Researcher: The target is a DNA ligase OB-like domain-containing protein from Bradyrhizobium.

Target sequence: MEYANDLGHEGLVLRQRNHWIKVKPEETHDVTITGFFEGRGKHSGRLGYVTTAKGGVGSGFSDTERELLWAEAKAGRLVGQMIEVSCLEITLDGQFRHPFFVRMRPDKTVT

Starting binder: QHYDASEFVKDIKIIDGKPKVRLSEKMVDKFLNAKSAEELFILLNGLRQVYKDNNLPMSKGGSIKLSPDGYVEII

A model of the two together, with the target as the first chain:
Amino acid sequence: MEYANDLGHEGLVLRQRNHWIKVKPEETHDVTITGFFEGRGKHSGRLGYVTTAKGGVGSGFSDTERELLWAEAKAGRLVGQMIEVSCLEITLDGQFRHPFFVRMRPDKTVT
Amino acid sequence: QHYDASEFVKDIKIIDGKPKVRLSEKMVDKFLNAKSAEELFILLNGLRQVYKDNNLPMSKGGSIKLSPDGYVEII
């Protein structure tokens, strides 16, 4: 709203073109994989989602991760591994809202 | 539930090692007109999925920047 006209022409355009949108602070949680399911459609033959004590996580996996984690699942090594999950919040029932897989946490996985 | 980010991506390029993603006008409008933190978080996760699907390096920030050239990046 309060734009400087003469000195701010190029600067005003840059500020408007460099529009910053802060998406609220996310929560991250380390959780243990308790189960898994094969994907459907384009993810047939790959990991579809994993289950955890805080709910299922089906978003955030790359194609490579879906392939690698499915191989771990078929080898019987996936359950018990720790993962980092981003979410908007944890519900009152202790469940993820909008979970997104971030990465494996082998540093925290008990071997 | 699932969000198919491929429907809103027009182009991807890497400048100075940083990925920049051009979204459809519809998806840019959704970011600019989002009215809640939940709506923005869903949109951010869609953009993050595009990064994941394309093996792009992704910053840990929770901000989205629209560059002067019309591309969007996670900051």

Modeller: All structures and binding outcomes here are predictions, with no measured affinities behind them.

Researcher: The first candidate is F31Y, in the binder's first helix, where Phe31 grazes the target's Ile21. Does it undermine what the starting design does well?

Modeller: No, it is predicted to keep pace. Tyrosine makes the same glancing contact, so its hydroxyl seems to add little. The start remains the incumbent.

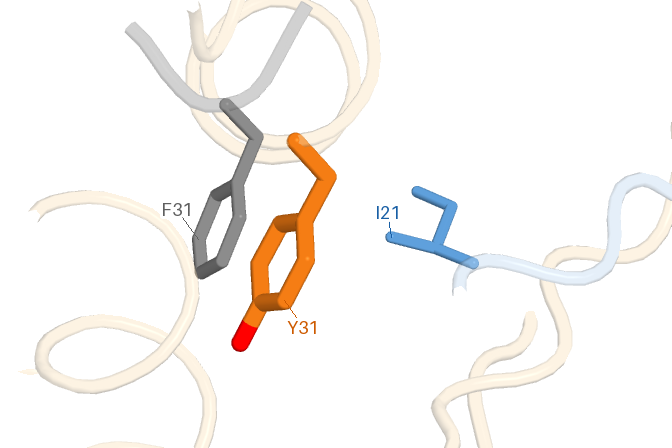
F31Y beside the target's Ile21, with the old side chain gray, the new one orange and target residues blue. Here and below, any dashes link polar atoms that lie close in one sampled model; the discussion ignores those that don't recur across predictions.

Researcher: The binder's loop residue Pro68 rests against the target's Arg17 and Asn18. Will P68Y let it engage more strongly?

Modeller: No, about as strongly in the prediction. Tyrosine lies against Arg17 and hydrogen-bonds to its backbone but leaves Asn18, perhaps an even trade.

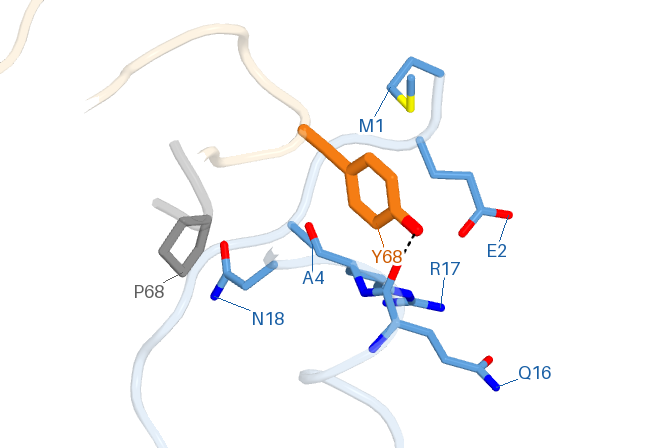
P68Y near the target's Gln16, Arg17 and Asn18, with the old binder overlaid on the new pose.

Researcher: Should I expect K65Y+P68L to boost binding? Lys65, on the binder's third strand, leans on the target's Trp20, and Pro68 on Arg17 and Asn18.

Modeller: No, expect no change. The pose shifts, Tyr65 keeps Trp20 and hydrogen-bonds to Asn18, and Leu68 touches only Arg17. The pair is not kept.

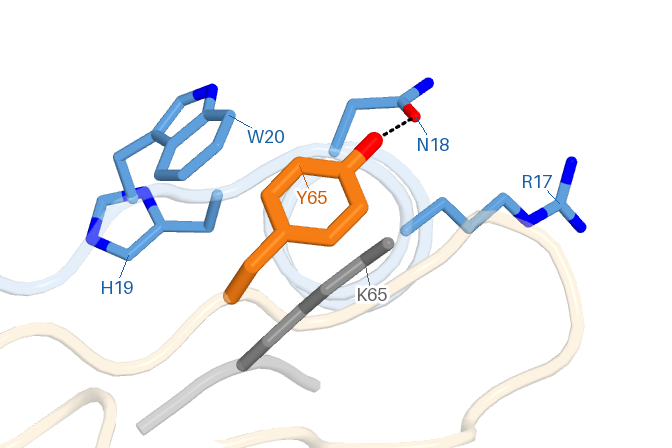
K65Y with the target's Arg17, Asn18, His19 and Trp20.

Researcher: On that strand, Leu66 brushes the target's Arg17, Asn18 and His19. Does L66K undermine the incumbent?

Modeller: No, predicted binding holds level. In a shifted pose, Lys66 rests on His19 and pairs with it backbone to backbone, a bond that needs no particular side chain.

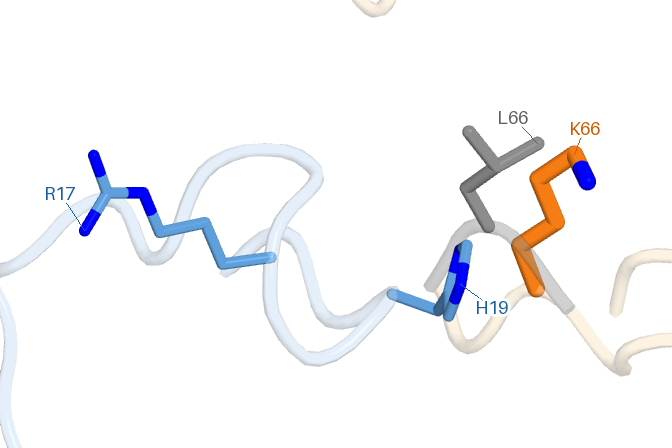
L66K near the target's Arg17 and His19.

Researcher: Lys52, in the binder's second helix, forms a salt bridge with the target's Glu65, hydrogen-bonds to the Gly60 and Val102 backbones, and lies against Gly60, Ser62 and Phe100. Will K52Q engage the target more strongly?

Modeller: No, less strongly, by the prediction. Glutamine retains the Gly60 bond and Ser62 contact but loses Glu65, Val102 and Phe100. Lysine's charge and reach probably both matter, so it stays.

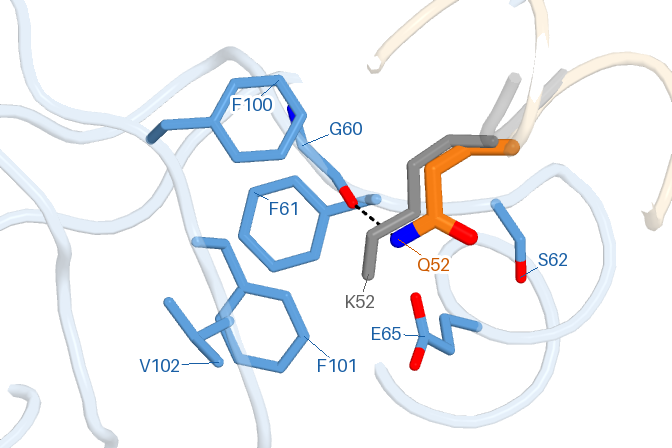
K52Q among the target's Gly60, Ser62, Glu65, Phe100 and Val102.

Researcher: Should I expect a boost from E38D+G62H? The binder's Glu38, in the second helix, bridges to the target's Arg97, hydrogen-bonds to His98 and touches it and Leu88. Its loop residue Gly62 hardly reaches the target's Lys22.

Modeller: Yes, a boost is predicted, and this becomes the incumbent. The pose shifts, with Asp38 holding Arg97 and His98 but releasing Leu88. His62 sits against the target's Pro25 and forms a backbone hydrogen bond with Val23. That may anchor the loop, though neither swap can be credited alone.

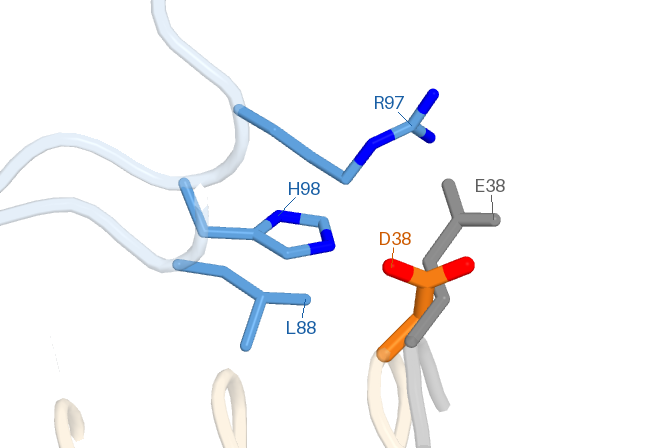
E38D with the target's Leu88, Arg97 and His98.

Researcher: Does L32M+Q49G undermine this incumbent? Leu32, in the binder's first helix, contacts the target's His19. Gln49, in the second, hydrogen-bonds to the target's Gly60 and Phe61 backbones.

Modeller: Yes, it is predicted to, and both swaps are dropped. Met32 still meets His19, but Gly49 loses those bonds, and the binder's Asn45 loses its bond to His98. Contacts gained elsewhere evidently fall short. Glycine, which lacks a side chain and destabilizes helices, is the likelier cause, but it is not isolated.

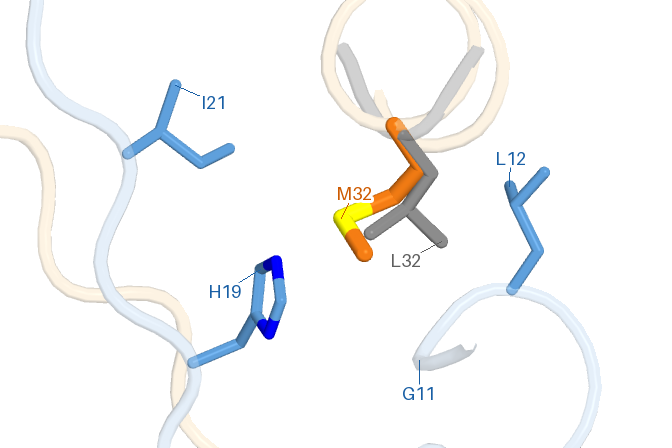
L32M near the target's Leu12, His19 and Ile21.

Researcher: Leu44, in the binder's second helix, sits against the target's Val23. Will L44Y make it engage more strongly?

Modeller: Yes, more strongly in the model, making it the new incumbent. Tyr44 keeps Val23, while the binder's Ile64 now reaches Val23 too and its Arg48 hydrogen-bonds to the target's Ser86. The larger ring may help by settling its neighbours.

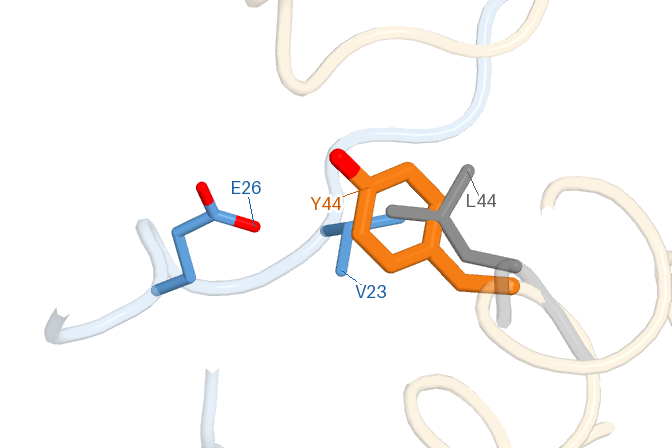
L44Y beside the target's Val23 and Glu26.

Researcher: Next along, Asn45 hydrogen-bonds to the backbone of the target's His98 and rests on Phe100. Should I expect N45Q to boost binding?

Modeller: No, expect a decline, so Asn45 stays. Glutamine keeps both contacts, but the binder's Asp38 stops packing against His98 and its Arg48 loses Ser86. The extra length may disturb a close fit.

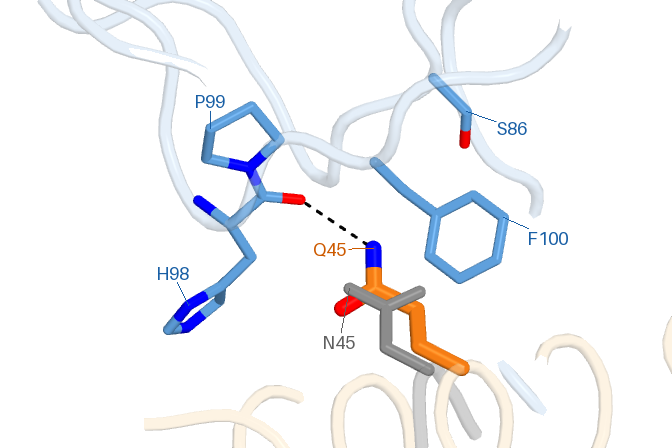
N45Q with the target's Ser86, His98, Pro99 and Phe100.

Researcher: Does K52H+H62W undermine the incumbent? The binder's Lys52 now engages the target's Gly60, Phe61, Glu65 and Phe100. His62 lies against Val23 and Pro25, with its backbone bonded to Val23.

Modeller: Yes, predicted binding falls sharply. His52 offers Glu65 a hydrogen bond instead of a salt bridge and leaves Phe100. Trp62 keeps Pro25 and the backbone bond but stops packing against Val23. The binder's Glu25 and Asp29 also lose their salt bridges to the target's Arg15. Either swap could contribute.

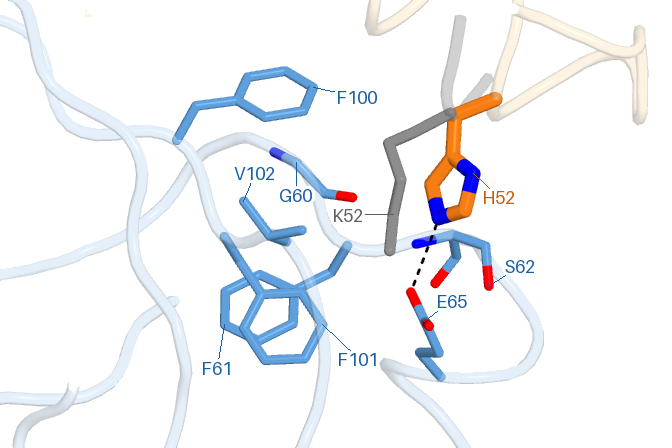
K52H among the target's Gly60, Phe61, Ser62, Glu65 and Phe100.

Researcher: Will N45S+K52E engage the target more strongly? It replaces the binder's Asn45, on His98 and Phe100, and Lys52, with its bridge to Glu65.

Modeller: No, far less strongly, as modelled. Ser45 loses the His98 bond. The pose shifts, Glu52 pairs with the target's Arg66, and the binder's Asp38 loses its bonds to Arg97 and His98. Repulsion from the target's Glu65 may drive the move, although the serine could share responsibility.

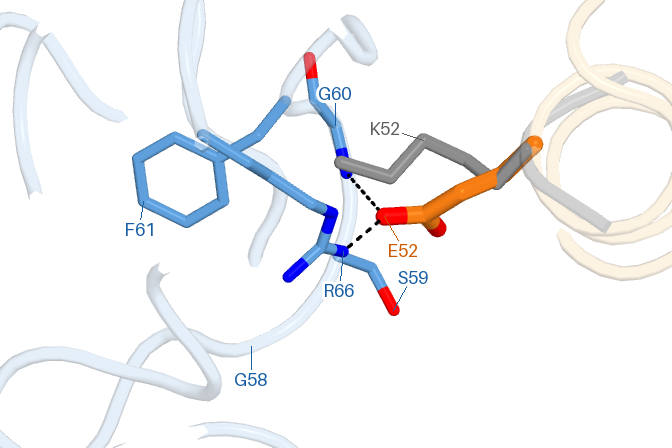
K52E near the target's Ser59, Gly60 and Arg66, with the old binder overlaid on the new pose.

Researcher: Ile42, in the binder's second helix, leans on the target's His98. Should I expect a boost from I42T?

Modeller: No, expect no change. The smaller threonine only skims His98, suggesting that this contact contributes little. The incumbent stands.

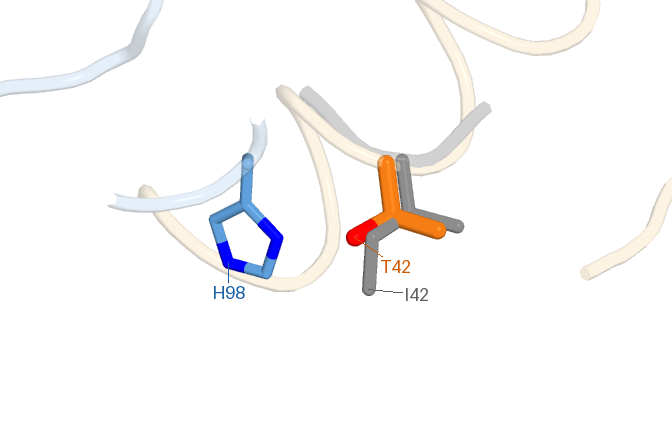
I42T beside the target's His98.

Researcher: Does V9A+S67Y undermine it? The binder's loop residue Val9 has no lasting target contact, and Ser67, on the third strand, hydrogen-bonds to the target's Asn18.

Modeller: No, it keeps pace in the prediction. Ala9 remains out of contact and Tyr67 gives up the bond. New packing against the target's Arg15 and His19 may compensate. Neither swap is kept.

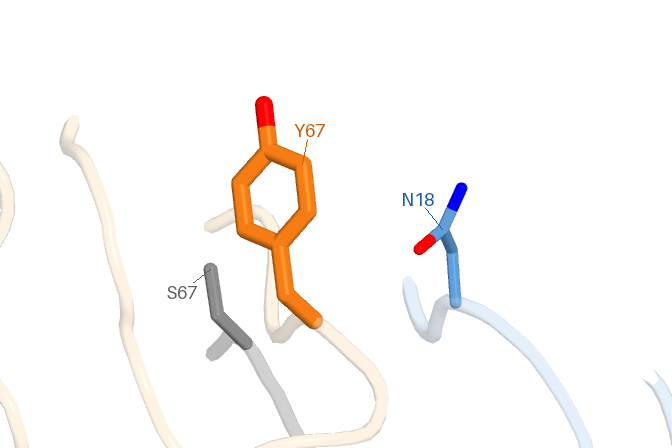
S67Y beside the target's Asn18.

Researcher: The binder's Gln49 bonds to the target's Gly60 and Phe61 backbones. Will Q49N engage more strongly?

Modeller: No, predicted strength is about the same. Asparagine preserves both bonds and nestles against Gly60 and Phe100. Either amide seems adequate, and Gln49 stays.

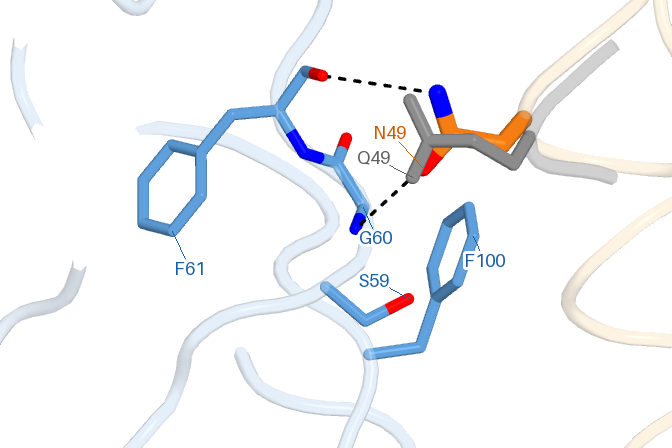
Q49N with the target's Ser59, Gly60, Phe61 and Phe100.

Researcher: Should I expect H62W+I64V to boost binding? The binder's His62 and its third-strand Ile64 both touch the target's Val23, with their backbones bonded to Val23 and Ile21 respectively. His62 also touches Pro25.

Modeller: No, expect a decline. The backbone bonds survive, but neither new side chain packs against Val23. The Arg15 salt bridges vanish, as in the other Trp62 candidate. That casts suspicion on the bulky tryptophan, though it never appears alone.

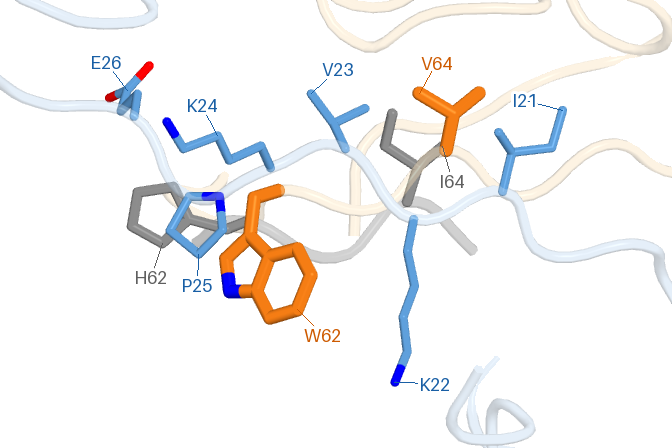
H62W+I64V along the target's Ile21, Val23 and Pro25.

Researcher: The binder's Leu66 now pairs backbone to backbone with the target's His19. Does L66H undermine the incumbent?

Modeller: No, it is predicted to keep pace. Histidine preserves the pairing, which again suggests that the backbone matters more here than the side chain. Leu66 stays.

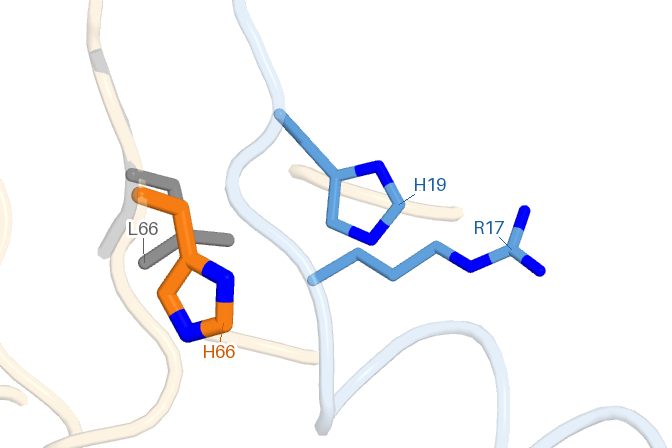
L66H near the target's Arg17 and His19.

Researcher: Which design is best overall, and what does this target want?

Modeller: The best carries E38D+L44Y+G62H. It is predicted to bind far better than the start, with a confidently modelled interface.

Final binder: QHYDASEFVKDIKIIDGKPKVRLSEKMVDKFLNAKSADELFILYNGLRQVYKDNNLPMSKGHSIKLSPDGYVEII

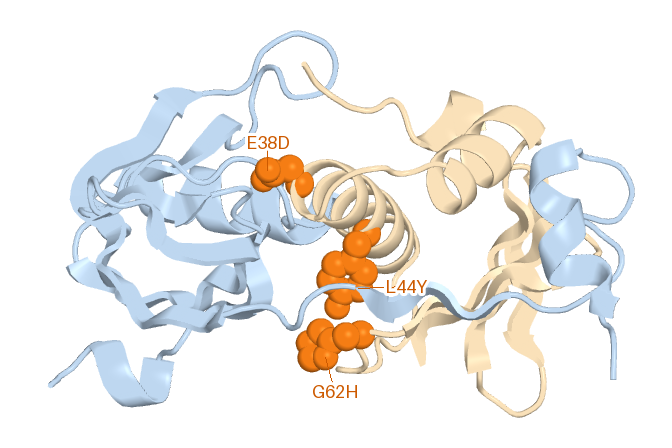
The final complex, with the target pale blue, the binder pale orange and the changed side chains as orange spheres.

Modeller: The predictions favor a second helix with an acid at 38 for the target's Arg97, Arg48 for Glu26 and Ser86, and a long, positive Lys52 for Glu65. They favor asparagine at 45 and an amide at 49, both bonding to target backbone. Around the target's Ile21 and Val23 they favor nonpolar packing from the binder's Leu40, Phe41, Tyr44 and Ile64, though Leu40 and Phe41 are never varied.

They also favor backbone pairing from binder positions 62, 64 and 66 to the target's Val23, Ile21 and His19, with histidine at 62, and acids at 25 and 29 facing the target's Arg15. Binder positions 31, 42 and 65 to 68 tolerate the swaps tried without predicted gain.

They argue against removing the charge at 52 or lengthening Asn45 and, less certainly because those swaps come in pairs, against glycine at 49 or tryptophan at 62.